Researcher: The target is MepH, a murein DD-endopeptidase from Enterobacteriaceae, and the binder is an 86-residue minibinder.

Target sequence: MAIHRLEQQLGKPYVWGGTRPDQGFDCSGLVFYAYNKILEAKLPRTANEMYHYRRATIVANNDLRRGDLLFFHIHSREIADHMGVYLGDGQFIESPRTGETIRVSRLAEPFWQDHFLGARRILTEETIL

Starting binder: DELERELRRRVEELAEEAKEVAGGEEVLSEKDIEELVRKLKAFKESKDDEYKSAPAEISVKLFFEKLVGGNERLRRLFAKFLQSVN

Folding the sequences together gives this model.
């Protein structure tokens, strides 16, 4: 259900600060929109806050599941400044940057490998309404 | 040089618009204008190399975030500006 909400946004524009389908989304705004309708305790707004969110479980790289949040450090060495959602099969959905649209990207591509910070799981029986 | 002069002009226009949105209060100081021009130039000059342009754009966004201070009208103005210089 959260994944379906994400996939419905494919092709919509990246908009810094955006959290709505009619506006467009930034990286964390997409996740904020798709997940907070179904979570008992809401996610915080920014990628770095989500990366450090105490209700999310740290996920090892070899244990990724569909719906896990993927975090990247593109500008900073220690701050999660970009994110997407794992779809399985090495793919994730993301709102990338200004001038581009929400898309499916591959985690194996060098750019994403070089900036990968870690993964978190928030969708569990304990967190879903 | 030509890029820098164009960016300076556009950022000065942005500064005037931001002041209006903020009810007449200065949002971008002269130092802020100079710094934003440098960051935008770095972003524009790096457009063919994602390894450089992605972090450069994030640097601009972080700069804007400090100025917004919770003012959603400023955020929308800066978001439109960023789209226009992309």
């Amino acid at each position: 259900m959260a994944i379906h909400r994400l996939e419905q946004q494919l092709g919509k524009p990246y908009v810094w600060g955006g959290t709505r389908p009619d506006q467009g989304f930034d990286c964390s705004g997409l996740v904020f929109y798709a997940y907070n309708k179904i979570l008992e305790a809401k996610l915080p707004r920014t990628a770095n806050e989500m990366y450090h969110y105490r209700r999310a479980t740290i996920v090892a790289n070899n244990d990724l599941r569909r719906g896990d949040l993927l975090f990247f450090h593109i500008h900073s060495r220690e701050i999660a400044d970009h994110m997407g959602v794992y779809l399985g099969d090495g793919q994730f959905i993301e709102s990338p940057r200004t001038g581009e649209t929400i898309r499916v990207s591959r985690l194996a591509e060098p750019f994403w490998q070089d900036h990968f910070l870690g993964a978190r799981r928030i969708l569990t029986e304990e967190t879903i309404l | 040089d030509e890029l820098e002069r164009e960016l300076r002009r556009r950022v000065e226009e942005l500064a005037e618009e931001a002041k209006e949105v903020a009810g007449g209060e200065e949002v971008l100081s002269e130092k802020d204008i100079e710094e934003l021009v440098r960051k935008l130039k770095a972003f524009k000059e790096s457009k063919d190399d994602e390894y450089k342009s992605a972090p450069a754009e994030i640097s601009v966004k972080l700069f804007f975030e400090k100025l917004v201070g919770g003012n959603e009208r400023l955020r929308r103005l800066f978001a439109k500006f960023l789209q226009s210089v992309n």

Where do they meet?

Modeller: At a site made largely of target loops, including Y14 and W16, I74 and H75, and R97 and T98, along with a helical stretch bearing F111, D114 and H115. The binder faces it mainly with helix 3. All structures and binding effects here are computed predictions, not experimental findings.

Researcher: With Y51->E in the binder, is binding tighter or looser than at the start?

Modeller: Far looser, the prediction says. Y51, on helix 3, rests against target F111, D114 and H115 and hydrogen-bonds to D114 and the F111 backbone. With glutamate, no reliable binding arrangement emerges. Losing the ring while placing a negative charge near D114 is a plausible cause. The starting design stays the incumbent, meaning the best so far, on which each replacement is made.

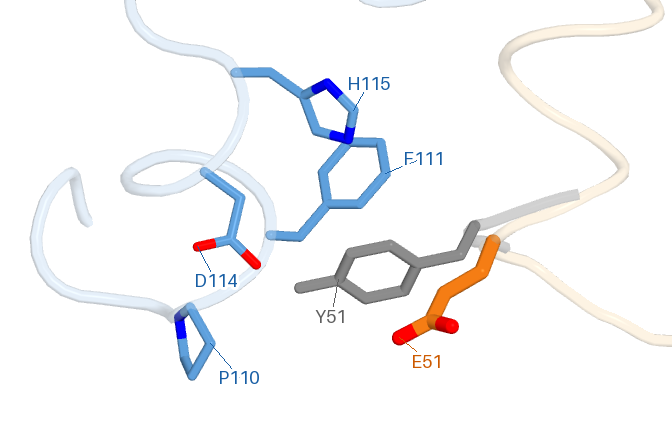
Y51->E beside target F111, D114 and H115, with the old side chain gray, the new one orange and target residues blue. Here and below, any dashes link polar atoms that lie close in one sampled model; a bond that most other predictions lack is treated as absent in the text.

Researcher: Rank P55->A against the incumbent: which binds more strongly?

Modeller: The incumbent, by a wide predicted margin. P55, in helix 3, sits against target I74 and H75, whereas the alanine design cannot be placed with confidence. Alanine generally suits helices, so proline may supply a particular shape that this surface needs.

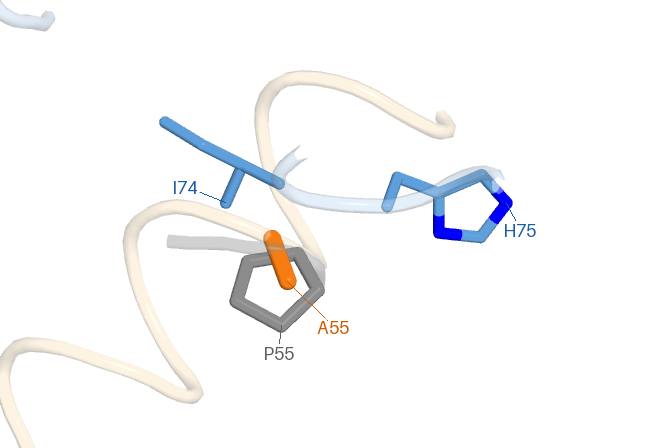
P55->A beside target I74 and H75.

Researcher: Would K61->Q leave the binder binding any differently?

Modeller: Yes, more strongly in the model, so it is carried forward. Like lysine, glutamine at this helix 3 position hydrogen-bonds to target Y14 and lies against W16. Packing against Y14 goes, but binder L82 now meets target W16. A neutral amide may be easier than a charge to shelter beside these rings.

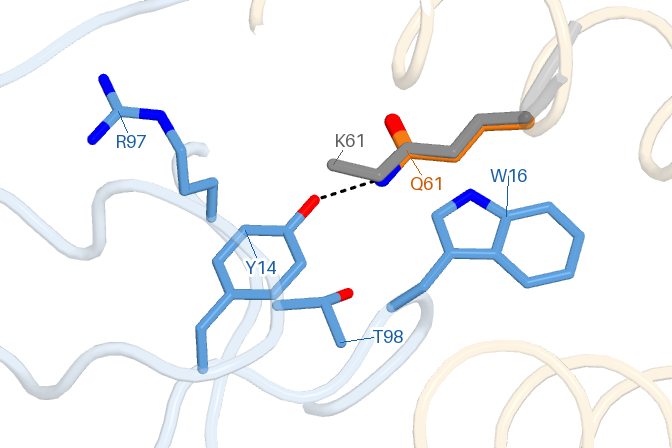
K61->Q among target Y14, W16, R97 and T98.

Researcher: Does the binder bind better with Y51->L?

Modeller: No, it is predicted to bind far worse. The incumbent's tyrosine covers target F111, D114 and H115, with hydrogen bonds to D114 and the backbones of P110 and F111. Leucine yields no trustworthy complex, suggesting that hydrophobicity alone cannot stand in for the ring and hydroxyl.

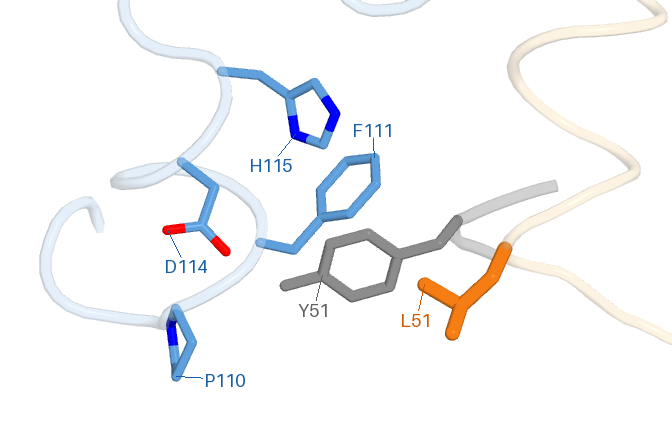
Y51->L near target P110, F111, D114 and H115.

Researcher: Would I58->H likely compromise the binder's hold?

Modeller: Yes, severely, by the prediction. I58, on helix 3, nestles against target I74, H75 and D81. Histidine keeps I74 and D81 and hydrogen-bonds to the D81 backbone, but loses H75, which instead gains contacts with binder P55 and S59. The added contacts don't explain the drop; perhaps a polar ring fits poorly where a branched hydrocarbon sat.

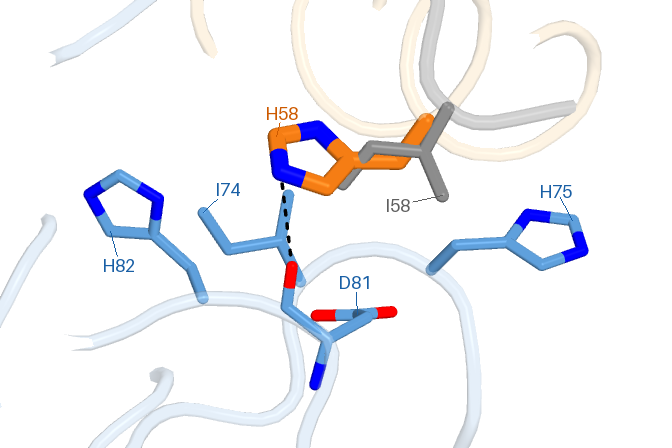
I58->H among target I74, H75, D81 and H82.

Researcher: What does E57->Y do to affinity?

Modeller: It sharply reduces predicted affinity. E57, also on helix 3, touches target T98 and hydrogen-bonds to both its side chain and its backbone. The tyrosine design has no dependable placement. A bulky ring probably cannot reproduce the carboxylate's bonding geometry.

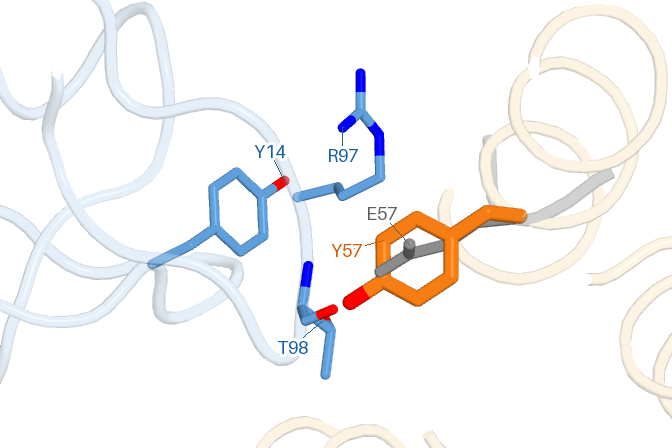
E57->Y laid onto the earlier design's pose, with target Y14, R97 and T98.

Researcher: Is binding tighter or looser with E65->D?

Modeller: Neither; it is expected to bind about as well, so E65 stays. Either acid at this helix 3 position only grazes target W16. Binder R75 gains a hydrogen bond to the W16 backbone and contact with target G17, without evident benefit.

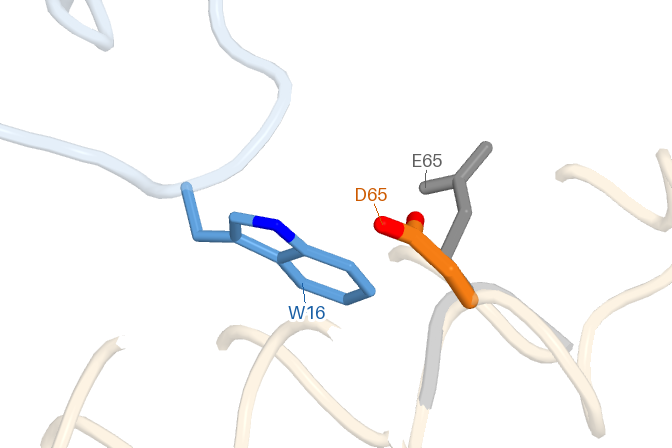
E65->D near target W16.

Researcher: Which binds more strongly, the V68->I design or the incumbent?

Modeller: They look equivalent in the model, and valine remains. V68, on helix 3, just brushes target W16. The larger isoleucine packs against it, but binder R75 loses its own packing there, so the changes may cancel.

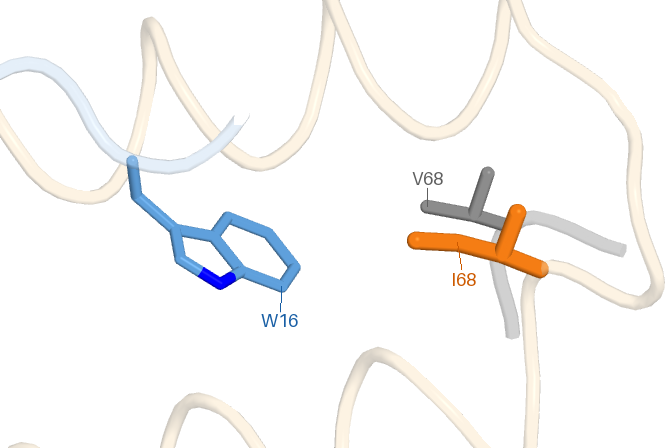
V68->I beside target W16.

Researcher: Would Y51->N make any difference to binding?

Modeller: Yes, predicted binding is far weaker. Tyrosine's packing and hydrogen bonds around target F111 and D114 give way to an uncertain arrangement. Asparagine can hydrogen-bond but is short. With acidic, aliphatic and amide replacements all faring badly, I infer that this position needs tyrosine's reach and aromatic face.

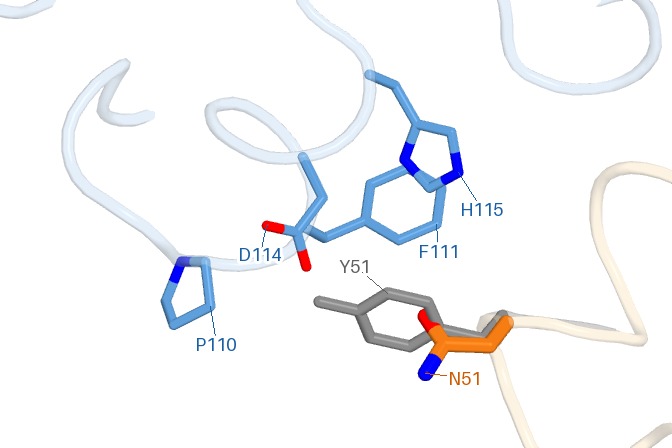
Y51->N laid onto the earlier design's pose, with target P110, F111, D114 and H115.

Researcher: Does the binder do better with P55->I?

Modeller: No, its modelled binding is much worse. Proline fits against target I74 and H75, while isoleucine leaves no convincing bound structure. Since neither a small nor a larger hydrophobic residue substitutes, proline's ring or its effect on the backbone probably matters.

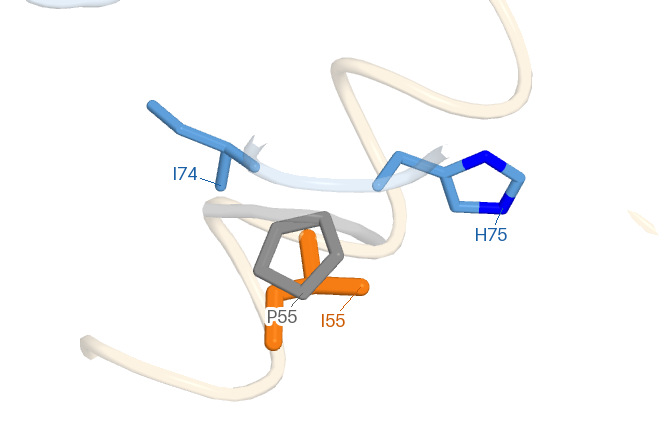
P55->I beside target I74 and H75.

Researcher: Is F64->L likely to compromise the hold?

Modeller: Yes, the computed hold weakens. Both side chains reach target W16 from helix 3, but binder R75 stops packing there, while the backbone of binder P55 gains a hydrogen bond to target H75. A flat phenyl ring may simply partner tryptophan better than leucine does.

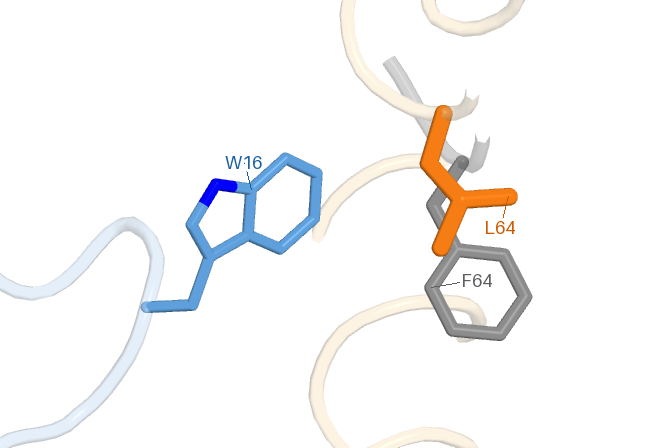
F64->L beside target W16.

Researcher: How does A54->W affect affinity?

Modeller: It raises predicted affinity, giving a new incumbent. Alanine, on helix 3, reaches only target F111. Tryptophan keeps that and adds I74, H82, P96, R97 and W112, apparently filling a mostly vacant pocket. Target R97 also changes partners: it loses its salt bridge with binder E50, forms one with E57 and hydrogen-bonds to S53. Binder E50 leaves target F111 too, and the backbone of binder P55 bonds to target H75.

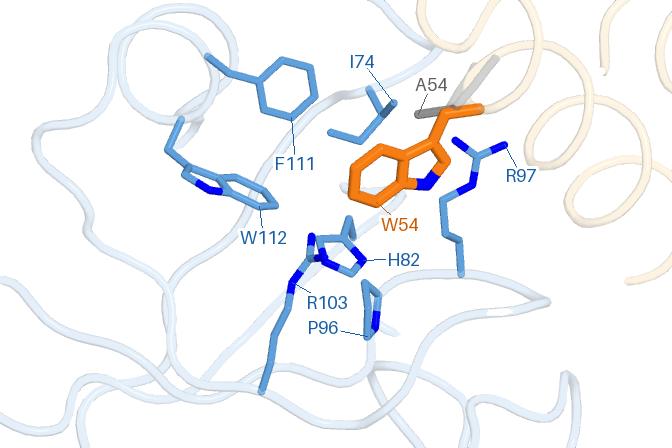
A54->W among target I74, H82, P96, R97, F111 and W112.

Researcher: From there, does W54->N bind more tightly or more loosely?

Modeller: Much more loosely, as modelled, so tryptophan stays. Asparagine retains target I74, R97 and F111 but gives up H82, P96 and W112. Binder L62, E65 and R75 lose contacts as well, and gains at E50 and Y51 don't compensate. As with alanine, the side chain seems too small for the pocket.

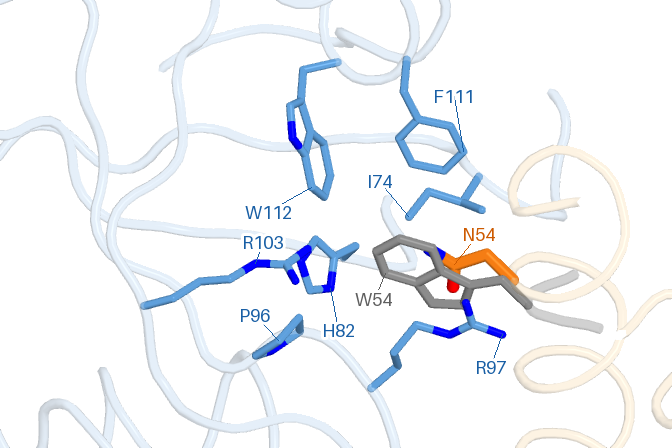
W54->N among target I74, H82, P96, R97, F111 and W112.

Researcher: How does L62->K rank against the incumbent?

Modeller: The new design is predicted to bind more strongly and takes over. Leucine, on helix 3, lies against target D81; lysine only skims H75, S76 and I79. Binder Y51 gains hydrogen bonds to target F111 and D114, and binder E50 meets F111, while some contacts with target H75 and T46 go. The cause is unclear, though lysine may suit this polar edge near an aspartate better than leucine.

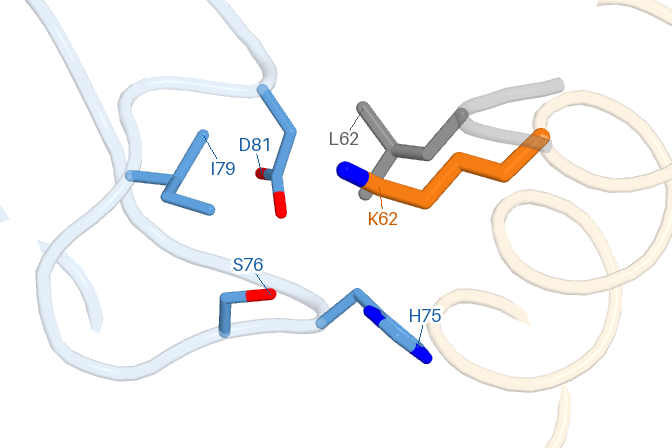
L62->K near target H75, S76, I79 and D81.

Researcher: Would the binder bind any differently with E65->A?

Modeller: Yes, more strongly by the prediction, and alanine is kept. Neither residue makes much contact with target W16, but binder V68 and F78 now close against it. Since aspartate made little difference in an earlier design, removing the charge or trimming the side chain further may be what lets those neighbours settle.

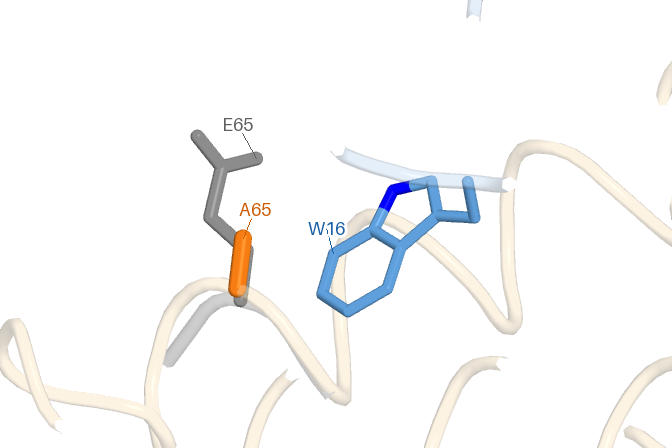
E65->A near target W16.

Researcher: Is binding better with L82->K?

Modeller: No, it is predicted to be far worse. L82, on helix 4, presses against target W16. Lysine trades that for a hydrogen bond to target T98. Binder F78 also leaves W16, binder Q83 leaves T98, and binder K62 loses a hydrogen bond to target S76. A charge here probably disrupts the hydrophobic cluster around the tryptophan.

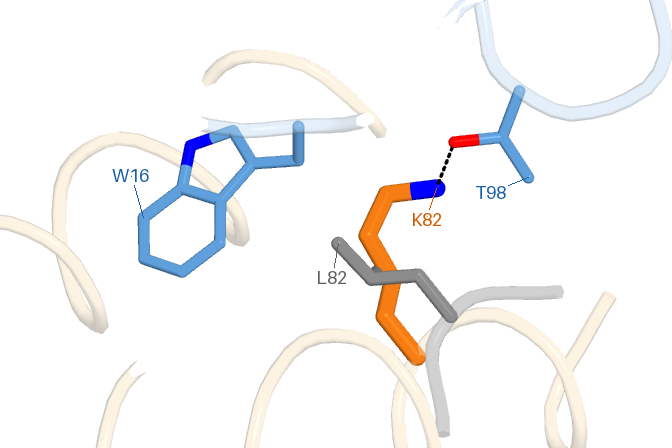
L82->K near target W16 and T98.

Researcher: Which design is best overall?

Modeller: The one carrying K61->Q, A54->W, L62->K and E65->A. It is predicted to bind far better than the start, with a confidently modelled interface.

Final binder: DELERELRRRVEELAEEAKEVAGGEEVLSEKDIEELVRKLKAFKESKDDEYKSWPAEISVQKFFAKLVGGNERLRRLFAKFLQSVN

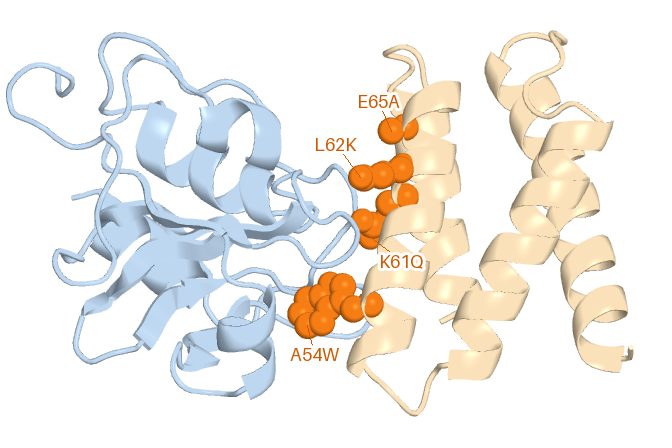
The final complex, with the target pale blue, the binder pale orange and side chains that differ from the start as orange spheres.

Researcher: What does this target want from a binder?

Modeller: Along binder helix 3, the predictions favor tyrosine at 51 against target F111, D114 and H115, and tryptophan at 54 in the pocket lined by target H82, P96 and W112. They favor proline at 55 and a branched hydrophobic isoleucine at 58 against target I74 and H75, with glutamate at 57 bonding to target R97 and T98.

Around target W16, they favor a hydrophobic enclosure from binder helices 3 and 4: an aromatic F64, valine or isoleucine at 68, F78 and L82. Nearby binder positions do best with neutral glutamine at 61, bonding to target Y14, and a small alanine at 65, while lysine suits the polar edge at 62.

They argue against replacing binder Y51 or P55, shrinking W54, swapping F64 for leucine, or putting a bulky ring at 57, a polar ring at 58 or a charge at 82. At those last two positions, a new hydrogen bond is not predicted to repay the hydrophobic packing given up for it.